Researcher: The target is large ribosomal subunit protein bL9 from Desulfurellales.

Target sequence: MRVVLLEDIENLGLAGDVLDVKDGYARNFLFPRKLALKATKENVKLIEEKRNSIIKRAQKRLQLEQAKKEQLDGLTIELKAKAGEGGKLFGSIGTNDIYTALKEKQIDIDKKSIRLEDPIKQIGEYEVTIALYRDIKANIKVIVRSLDEN

Starting minibinder sequence: SELDEFLKLLKIFAKIASKEAGLNDEDAREVYRRTRERVIQAVKDGKMAPGDDEYGILILLQAVAEVKKEKQ

Backbone model:
């Protein structure tokens, strides 16, 4: 009987191997323990369909993340905060503030994607990296301006 | 163990994908070796959750393409 192994089996073969084994060994040991499947066209097709389903989901995910990168790359957002003399903020600008500003622009990303080493404590311009998925990253410009308060 | 179960699945997928690419069994083992090493490292680096089948299959497909190019 031909079988496809689902696991490595010492002295028999490796996961993914198609082997010819004694019928009794397959029926009484391999199949009940889910160590192999009968290598029918139907069973091989089911394994291939599972793989193809995962590939389609992965490709769709990459397309979505690339579209987010295109939406974000080169985007400028402006945040206003109270600042003292010399442009030092009374508080700070963190990932939460950047997330909120992006969401107000109808851009929905995970807060964890925003790469900010330290809170922004000074007025100025900052390049902030958005780490989306795998090696897909976008760079936005964050402009921190003083509220009209002196 | 969730990572171990996922790596077993990727091993089966590596054999299928390598056969589709015209690679022999020795090359299929190399495809899996690269995939396993990269998946383990990505999980250690926090780039990938254990059992992330979408990320894992992309690593596998890249390894297939690399090994195929090296044989051509």
């Amino acid at each position: 009987m031909r079988v496809v192994l689902l696991e490595d089996i010492e002295n028999l073969g490796l996961a993914g191997d198609v082997l010819d084994v004694k019928d009794g060994y397959a029926r009484n040991f391999l199949f009940p323990r889910k160590l192999a499947l009968k290598a029918t066209k139907e069973n091989v097709k089911l394994i291939e369909e599972k793989r193809n389903s995962i590939i389609k989901r992965a490709q769709k995910r990459l397309q979505l993340e690339q579209a987010k990168k295109e939406q974000l790359d080169g985007l400028t957002i402006e945040l206003k905060a109270k600042a003292g003399e010399g442009g030092k903020l009374f508080g700070s600008i963190g990932t939460n503030d950047i997330y909120t500003a992006l969401k107000e622009k109808q851009i929905d990303i995970d807060k964890k994607s925003i790469r900010l080493e330290d809170p922004i404590k000074q007025i100025g311009e900052y390049e902030v990296t958005i780490a989306l998925y795998r090696d897909i990253k976008a760079n936005i410009k964050v402009i921190v301006r003083s509220l009209d308060e002196n | 163990s969730e990572l171990d179960e996922f790596l077993k699945l990727l091993k089966i997928f590596a054999k299928i994908a390598s056969k589709e690419a015209g690679l022999n069994d020795e090359d299929a083992r190399e495809v899996y070796r690269r995939t396993r090493e990269r998946v383990i490292q990505a999980v250690k680096d926090g780039k990938m959750a254990p059992g992330d089948d979408e990320y894992g299959i992309l690593i596998l497909l890249q390894a297939v393409a690399e090994v195929k190019k090296e044989k051509q």

Modeller: All structures and outcomes here come from computed predictions, not from measurements.

Researcher: Binder Lys11, in helix 1, forms a salt bridge with target Asp8 and rests against Leu14 and Ala15. What would you anticipate from K11N?

Modeller: A decline in predicted binding. The mutant has no reliable pose, but a short, neutral asparagine presumably cannot replace the charge pairing.

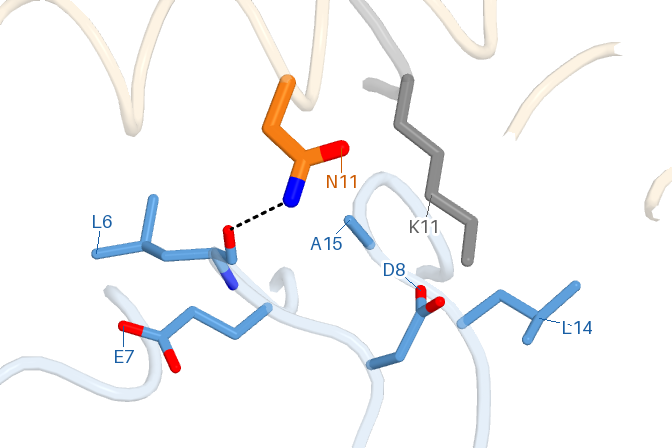
K11N near target Asp8, Leu14 and Ala15, with the old side chain gray, the new one orange and target residues blue. The close-ups each come from a single predicted structure, whose polar contacts are dashed; the text goes by what most predictions agree on, which may be fewer bonds.

Researcher: Does binding go down if K11Y replaces that same lysine?

Modeller: Yes, it is predicted to fall sharply. The pose is again uncertain; tyrosine lacks the positive charge, and its ring may also fit poorly here.

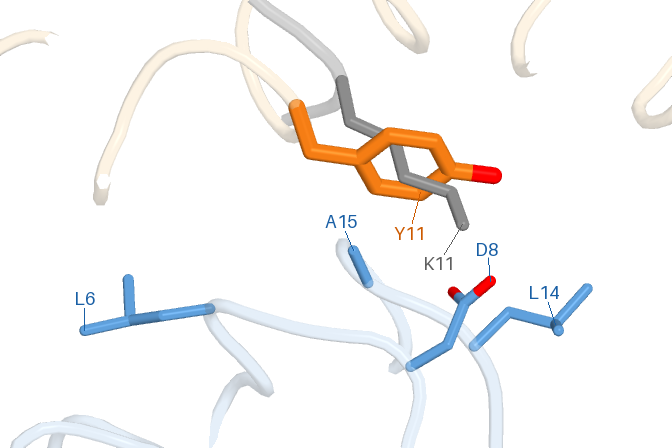
K11Y beside target Asp8, Leu14 and Ala15.

Researcher: Binder Glu54, in helix 3, touches target Arg57 and Ala58 and forms a salt bridge with the arginine. What is expected of E54D?

Modeller: Binding is likely much weaker than for the template, our best design so far. There is no dependable pose, but aspartate keeps the charge while losing a carbon, so reach may matter.

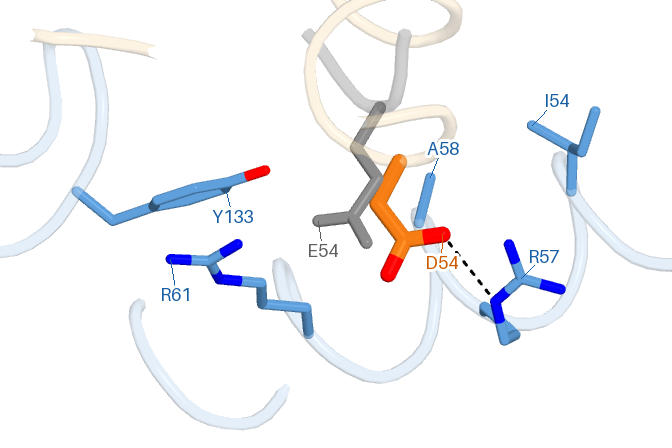
E54D with target Arg57, Ala58 and Arg61.

Researcher: Binder Tyr55 lies against target Tyr133 and Arg134. What would you anticipate from Y55Q?

Modeller: A large predicted decline. The mutant cannot be placed with confidence, though glutamine plausibly misses the broad, flat surface that a ring offers these side chains.

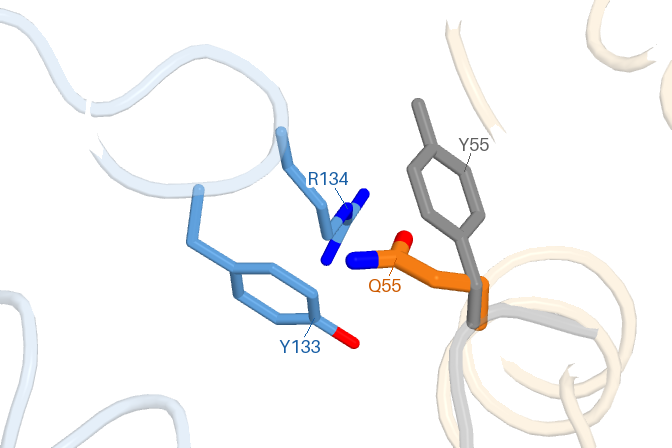
Y55Q laid onto the template's pose, with target Tyr133 and Arg134.

Researcher: Binder Asp53 touches target Ile54 and pairs with the charge of Arg57. Does D53I lower binding?

Modeller: Yes, steeply in the prediction. No trustworthy pose emerges; I infer that a greasy side chain cannot make up for the salt bridge.

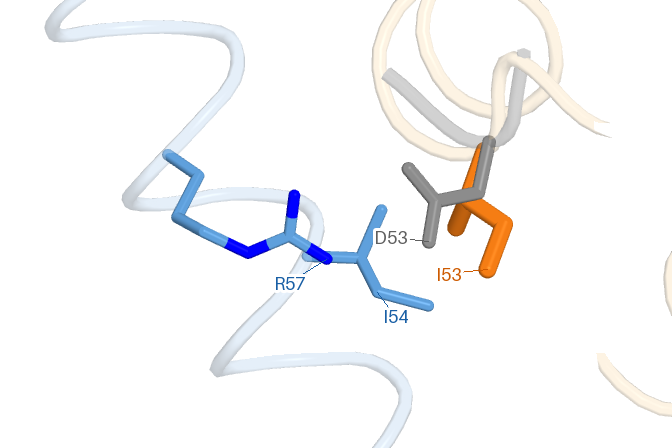
D53I laid onto the template's pose, with target Ile54 and Arg57.

Researcher: Binder Lys8, in helix 1, forms a salt bridge with target Glu7. How should K8R compare with the template?

Modeller: Likely about the same, so lysine stays. Arginine still touches Glu7 without the bridge, which suggests that this particular pairing contributes little.

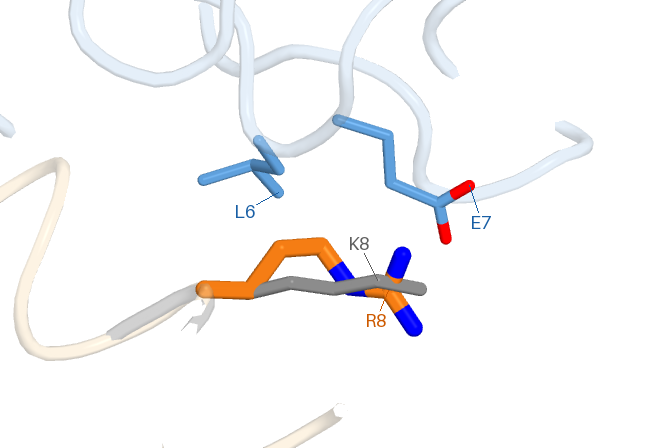
K8R beside target Leu6 and Glu7.

Researcher: Back at binder Lys11, the partner of target Asp8, what would K11E do?

Modeller: Predicted binding declines greatly. The pose is unresolved, but an acid would probably repel Asp8. All three replacements here remove the positive charge, and all fare worse.

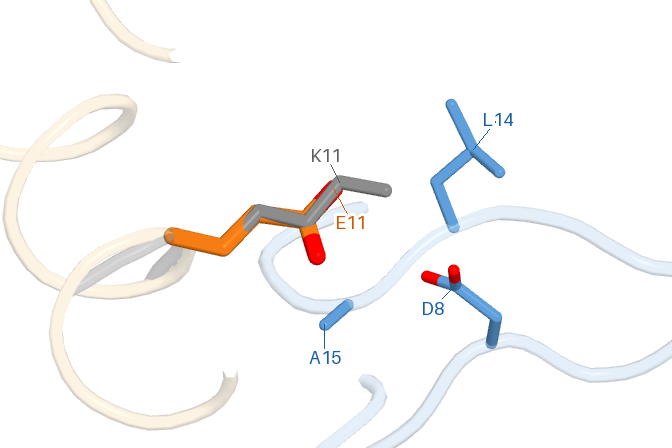
K11E laid onto the template's pose, with target Asp8, Leu14 and Ala15.

Researcher: Binder Ala17, in helix 1, only grazes target Arg51. Does binding go down with A17N?

Modeller: No, it is predicted to rise greatly, and this mutant becomes the template. Asparagine lies against Arg51 and hydrogen bonds to it, which alanine's methyl group cannot do. That apparently outweighs binder Asp25 coming near the like charge of target Asp17.

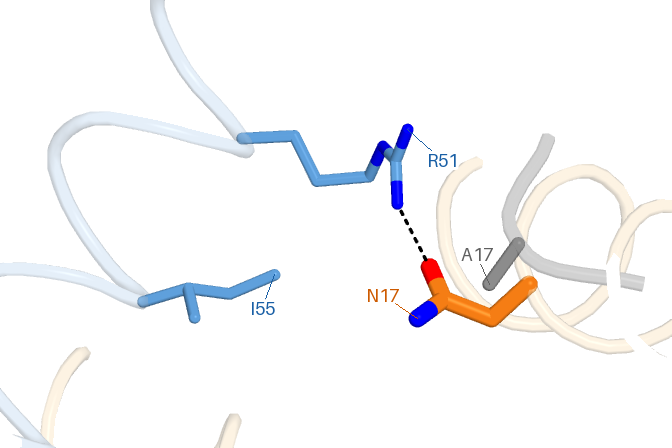
A17N with target Arg51 and Ile55.

Researcher: In this template, binder Ile16 also leans on target Arg51. Give the expected outcome of I16V.

Modeller: Binding is likely impaired. Valine still touches Arg51, so the contacts do not explain the drop; the smaller side chain may simply bury less surface.

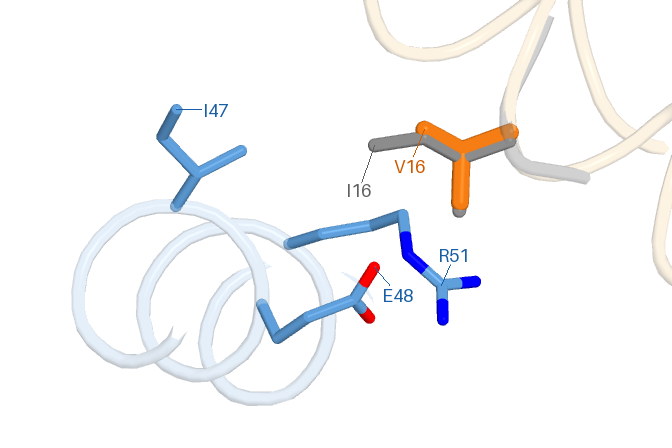
I16V near target Ile47, Glu48 and Arg51.

Researcher: Binder Ile12 nestles against target Leu6, Ala15 and Gly16. What would you anticipate from I12Y?

Modeller: A predicted decline. Tyrosine keeps target Leu6 and Gly16, reaches Val4 and Ile47, and hydrogen bonds to Glu48. Other contacts shift too: binder Glu5 pairs with target Lys34, while binder Lys11 leaves target Ala15 and binder Lys15 leaves target Gly16. Despite its new contacts, the bulky ring may unseat helix 1.

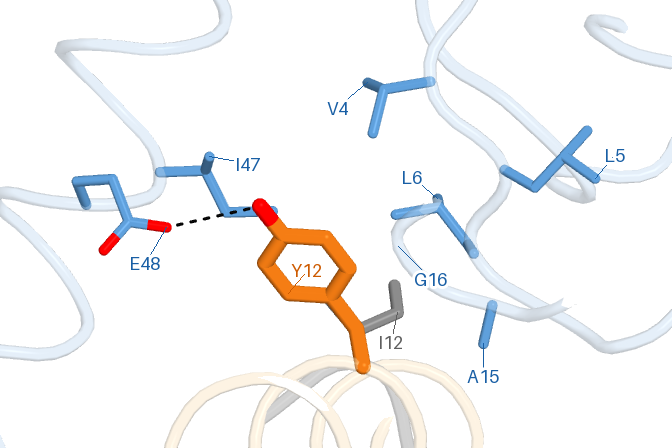
I12Y among target Val4, Leu6, Gly16, Ile47 and Glu48.

Researcher: Binder Glu54 still pairs with target Arg57 and touches Ala58. Does E54F reduce binding?

Modeller: Yes, the computed loss is large, and no reliable pose results. Together with E54D, this suggests that the position needs both the charge and the length of glutamate.

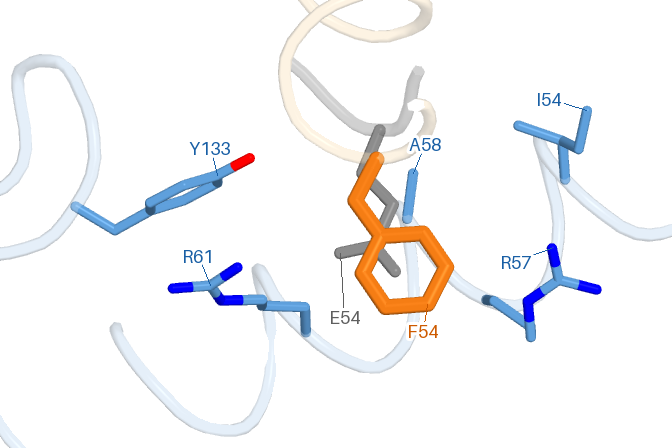
E54F with target Arg57, Ala58 and Arg61.

Researcher: Binder Phe13, in helix 1, covers target Arg51 and Ile54. How should F13T compare with the template?

Modeller: Binding is likely far weaker. Threonine keeps Arg51 but loses Ile54, and binder Ile12 comes away from target Leu6. The ring probably fills space that a small polar side chain leaves empty.

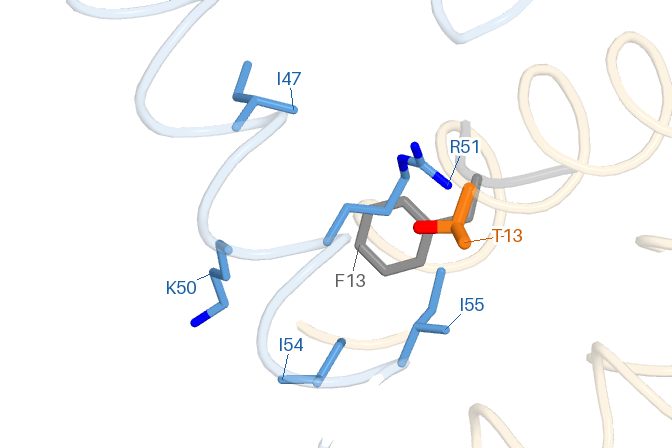
F13T near target Lys50, Arg51 and Ile54.

Researcher: Binder Asp53 still sits on target Ile54 and bridges to Arg57. What would you anticipate from D53E?

Modeller: A predicted improvement, which is carried into the template. Glutamate keeps both contacts and adds a salt bridge to target Lys50. Its extra carbon seems to bring both positive groups within reach.

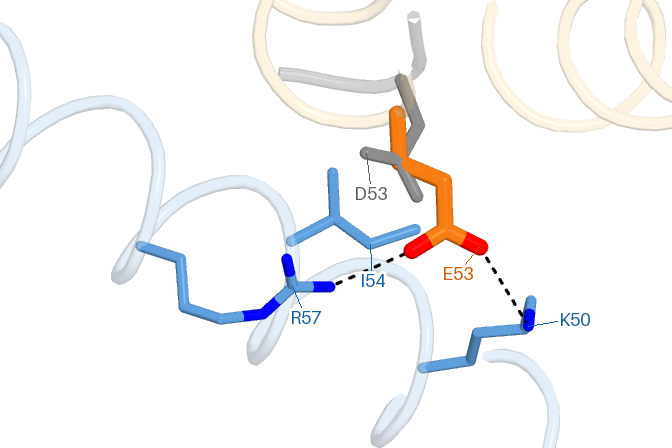
D53E with target Lys50, Ile54 and Arg57.

Researcher: Binder Lys15 runs along target Leu14, Ala15, Gly16 and Asp17, forming a salt bridge with the last. Does binding fall with K15N?

Modeller: No, predicted binding rises, and the template takes this replacement too. Asparagine touches Leu14 and hydrogen bonds to Asp17 and the Ala15 backbone, while binder Lys19 takes over the salt bridge. A short amide appears to suit the polar groups where this target loop meets a strand.

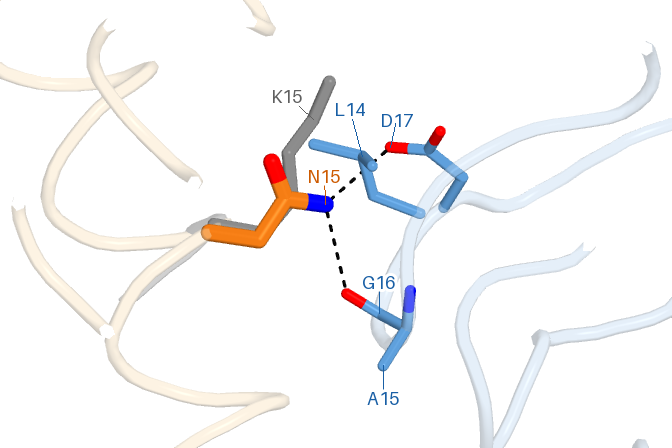
K15N beside target Leu14, Ala15, Gly16 and Asp17.

Researcher: With binder Asn15 making those hydrogen bonds, what is the expected outcome of N15I?

Modeller: Binding is likely much impaired. Isoleucine touches only target Gly16, and its side chain cannot hydrogen bond, which supports the idea that those polar contacts matter.

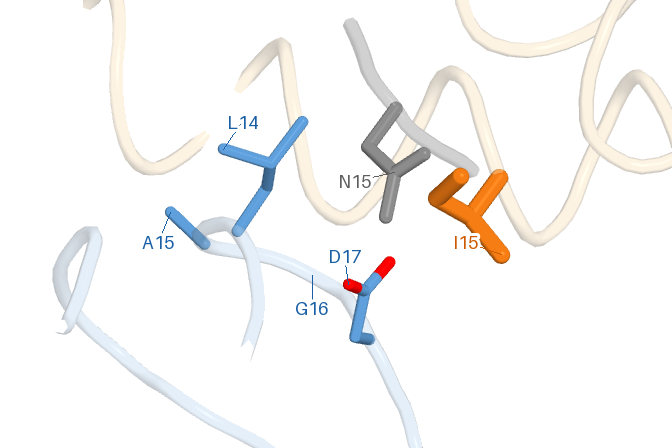
N15I beside target Leu14, Ala15, Gly16 and Asp17.

Researcher: Binder Glu53 bridges target Lys50 and Arg57 while touching Ile54. What would you anticipate from E53Y?

Modeller: A decline in modelled binding. Tyrosine keeps Ile54 but forfeits both salt bridges, the probable cause. Binder Asn15 also switches a hydrogen bond from target Asp17 to Asp8.

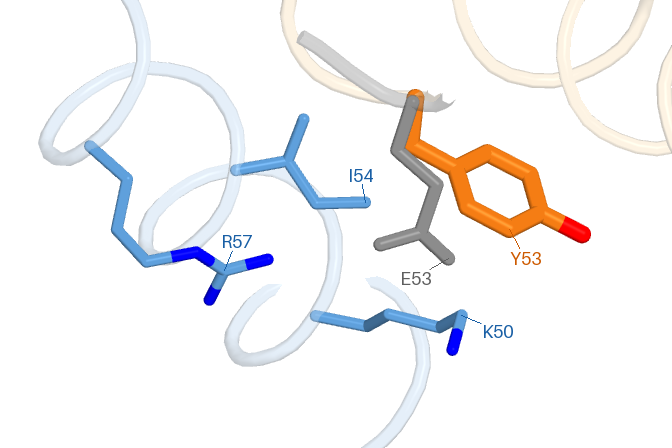
E53Y with target Lys50, Ile54 and Arg57.

Researcher: Does binding go down when E53M replaces that same bridging glutamate?

Modeller: Yes, it is predicted to drop. Methionine touches only target Ile54, and binder Asn15 loses its bond to target Asp17. Every uncharged replacement tried at position 53 trails its acidic template, so flexibility and reach alone seem insufficient.

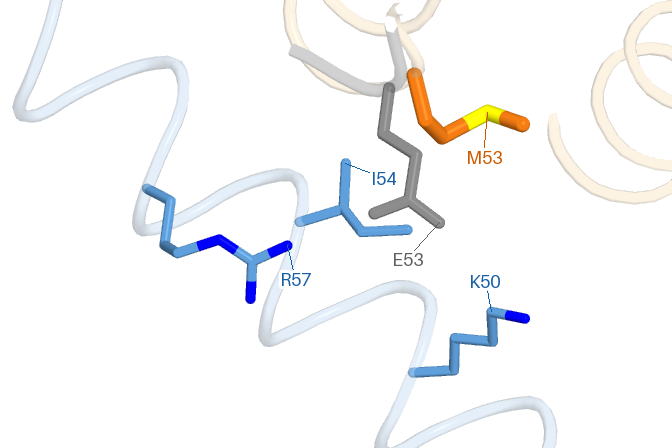
E53M with target Lys50, Ile54 and Arg57.

Researcher: Binder Gln41, in helix 2, makes no lasting contact with the target. How should Q41K compare with the template?

Modeller: Likely comparable, so glutamine stays. Lysine finds no steady partner either, presumably because the position lies away from the interface.

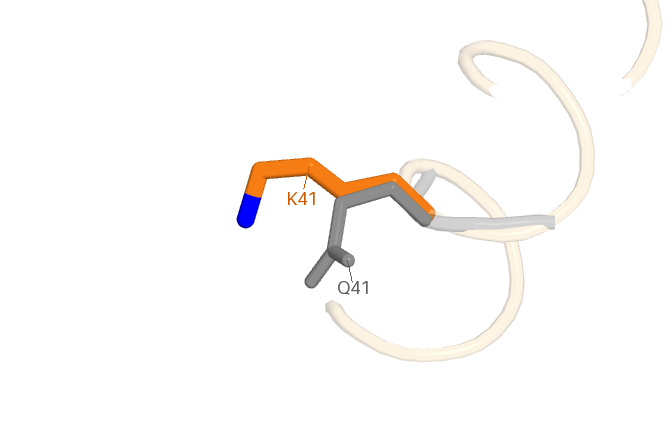
Q41K, with no target residue close enough to be drawn.

Researcher: Binder Tyr55 now rests on target Arg134. What would you anticipate from Y55W?

Modeller: Essentially no predicted change, and tyrosine is kept. Tryptophan makes the same contact. Given the loss with glutamine, an aromatic face may be what counts.

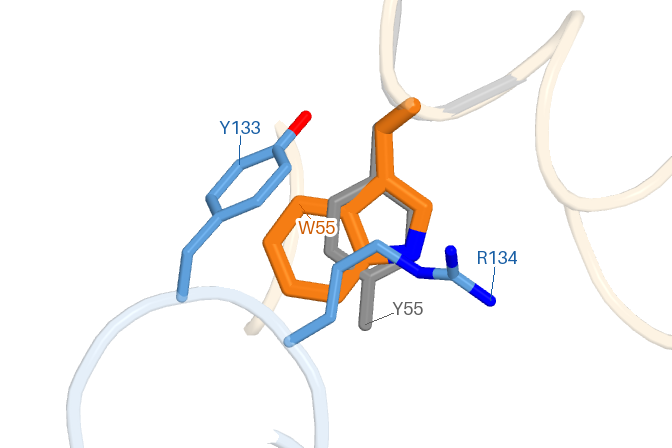
Y55W beside target Tyr133 and Arg134.

Researcher: Which design is best overall?

Modeller: The one carrying A17N, D53E and K15N. It is predicted to bind far better than the start, with a confidently modelled interface.

Final sequence: SELDEFLKLLKIFANINSKEAGLNDEDAREVYRRTRERVIQAVKDGKMAPGDEEYGILILLQAVAEVKKEKQ

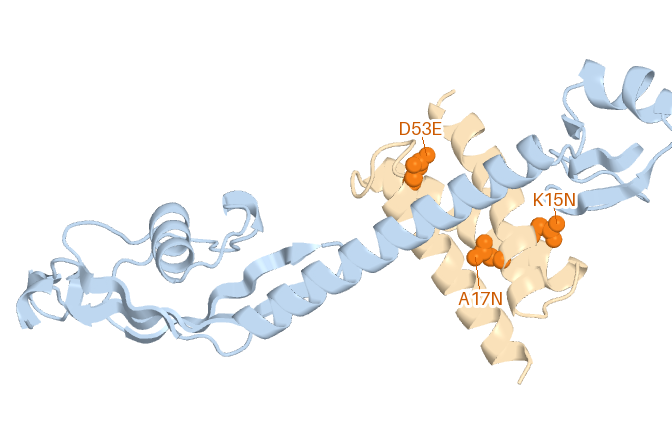
The final complex, with the target pale blue, the binder pale orange and side chains that differ from the start as orange spheres.

Researcher: What does this target want from a binder?

Modeller: The predictions favor hydrophobic packing from helices 1 and 3, bordered by polar side chains of suitable length. On binder helix 1, that means a positive Lys11 near target Glu7 and Asp8, isoleucines at 12 and 16, and the ring of Phe13 against the target helix. Short amides do well at 15, bonding to target Ala15 and Asp17, and at 17, bonding to target Arg51.

On binder helix 3, they favor glutamate at 53 for target Lys50 and Arg57, glutamate at 54 for Arg57, and an aromatic ring at 55 against Arg134. Binder Ile57 and Leu58 add hydrophobic contacts, though no mutant tests them.

The predictions argue against removing the binder's charges at 11, 53 or 54, shortening the side chains at 13, 16 or 54, losing the ring at 55, or placing a bulky tyrosine at 12 or a nonpolar isoleucine at 15.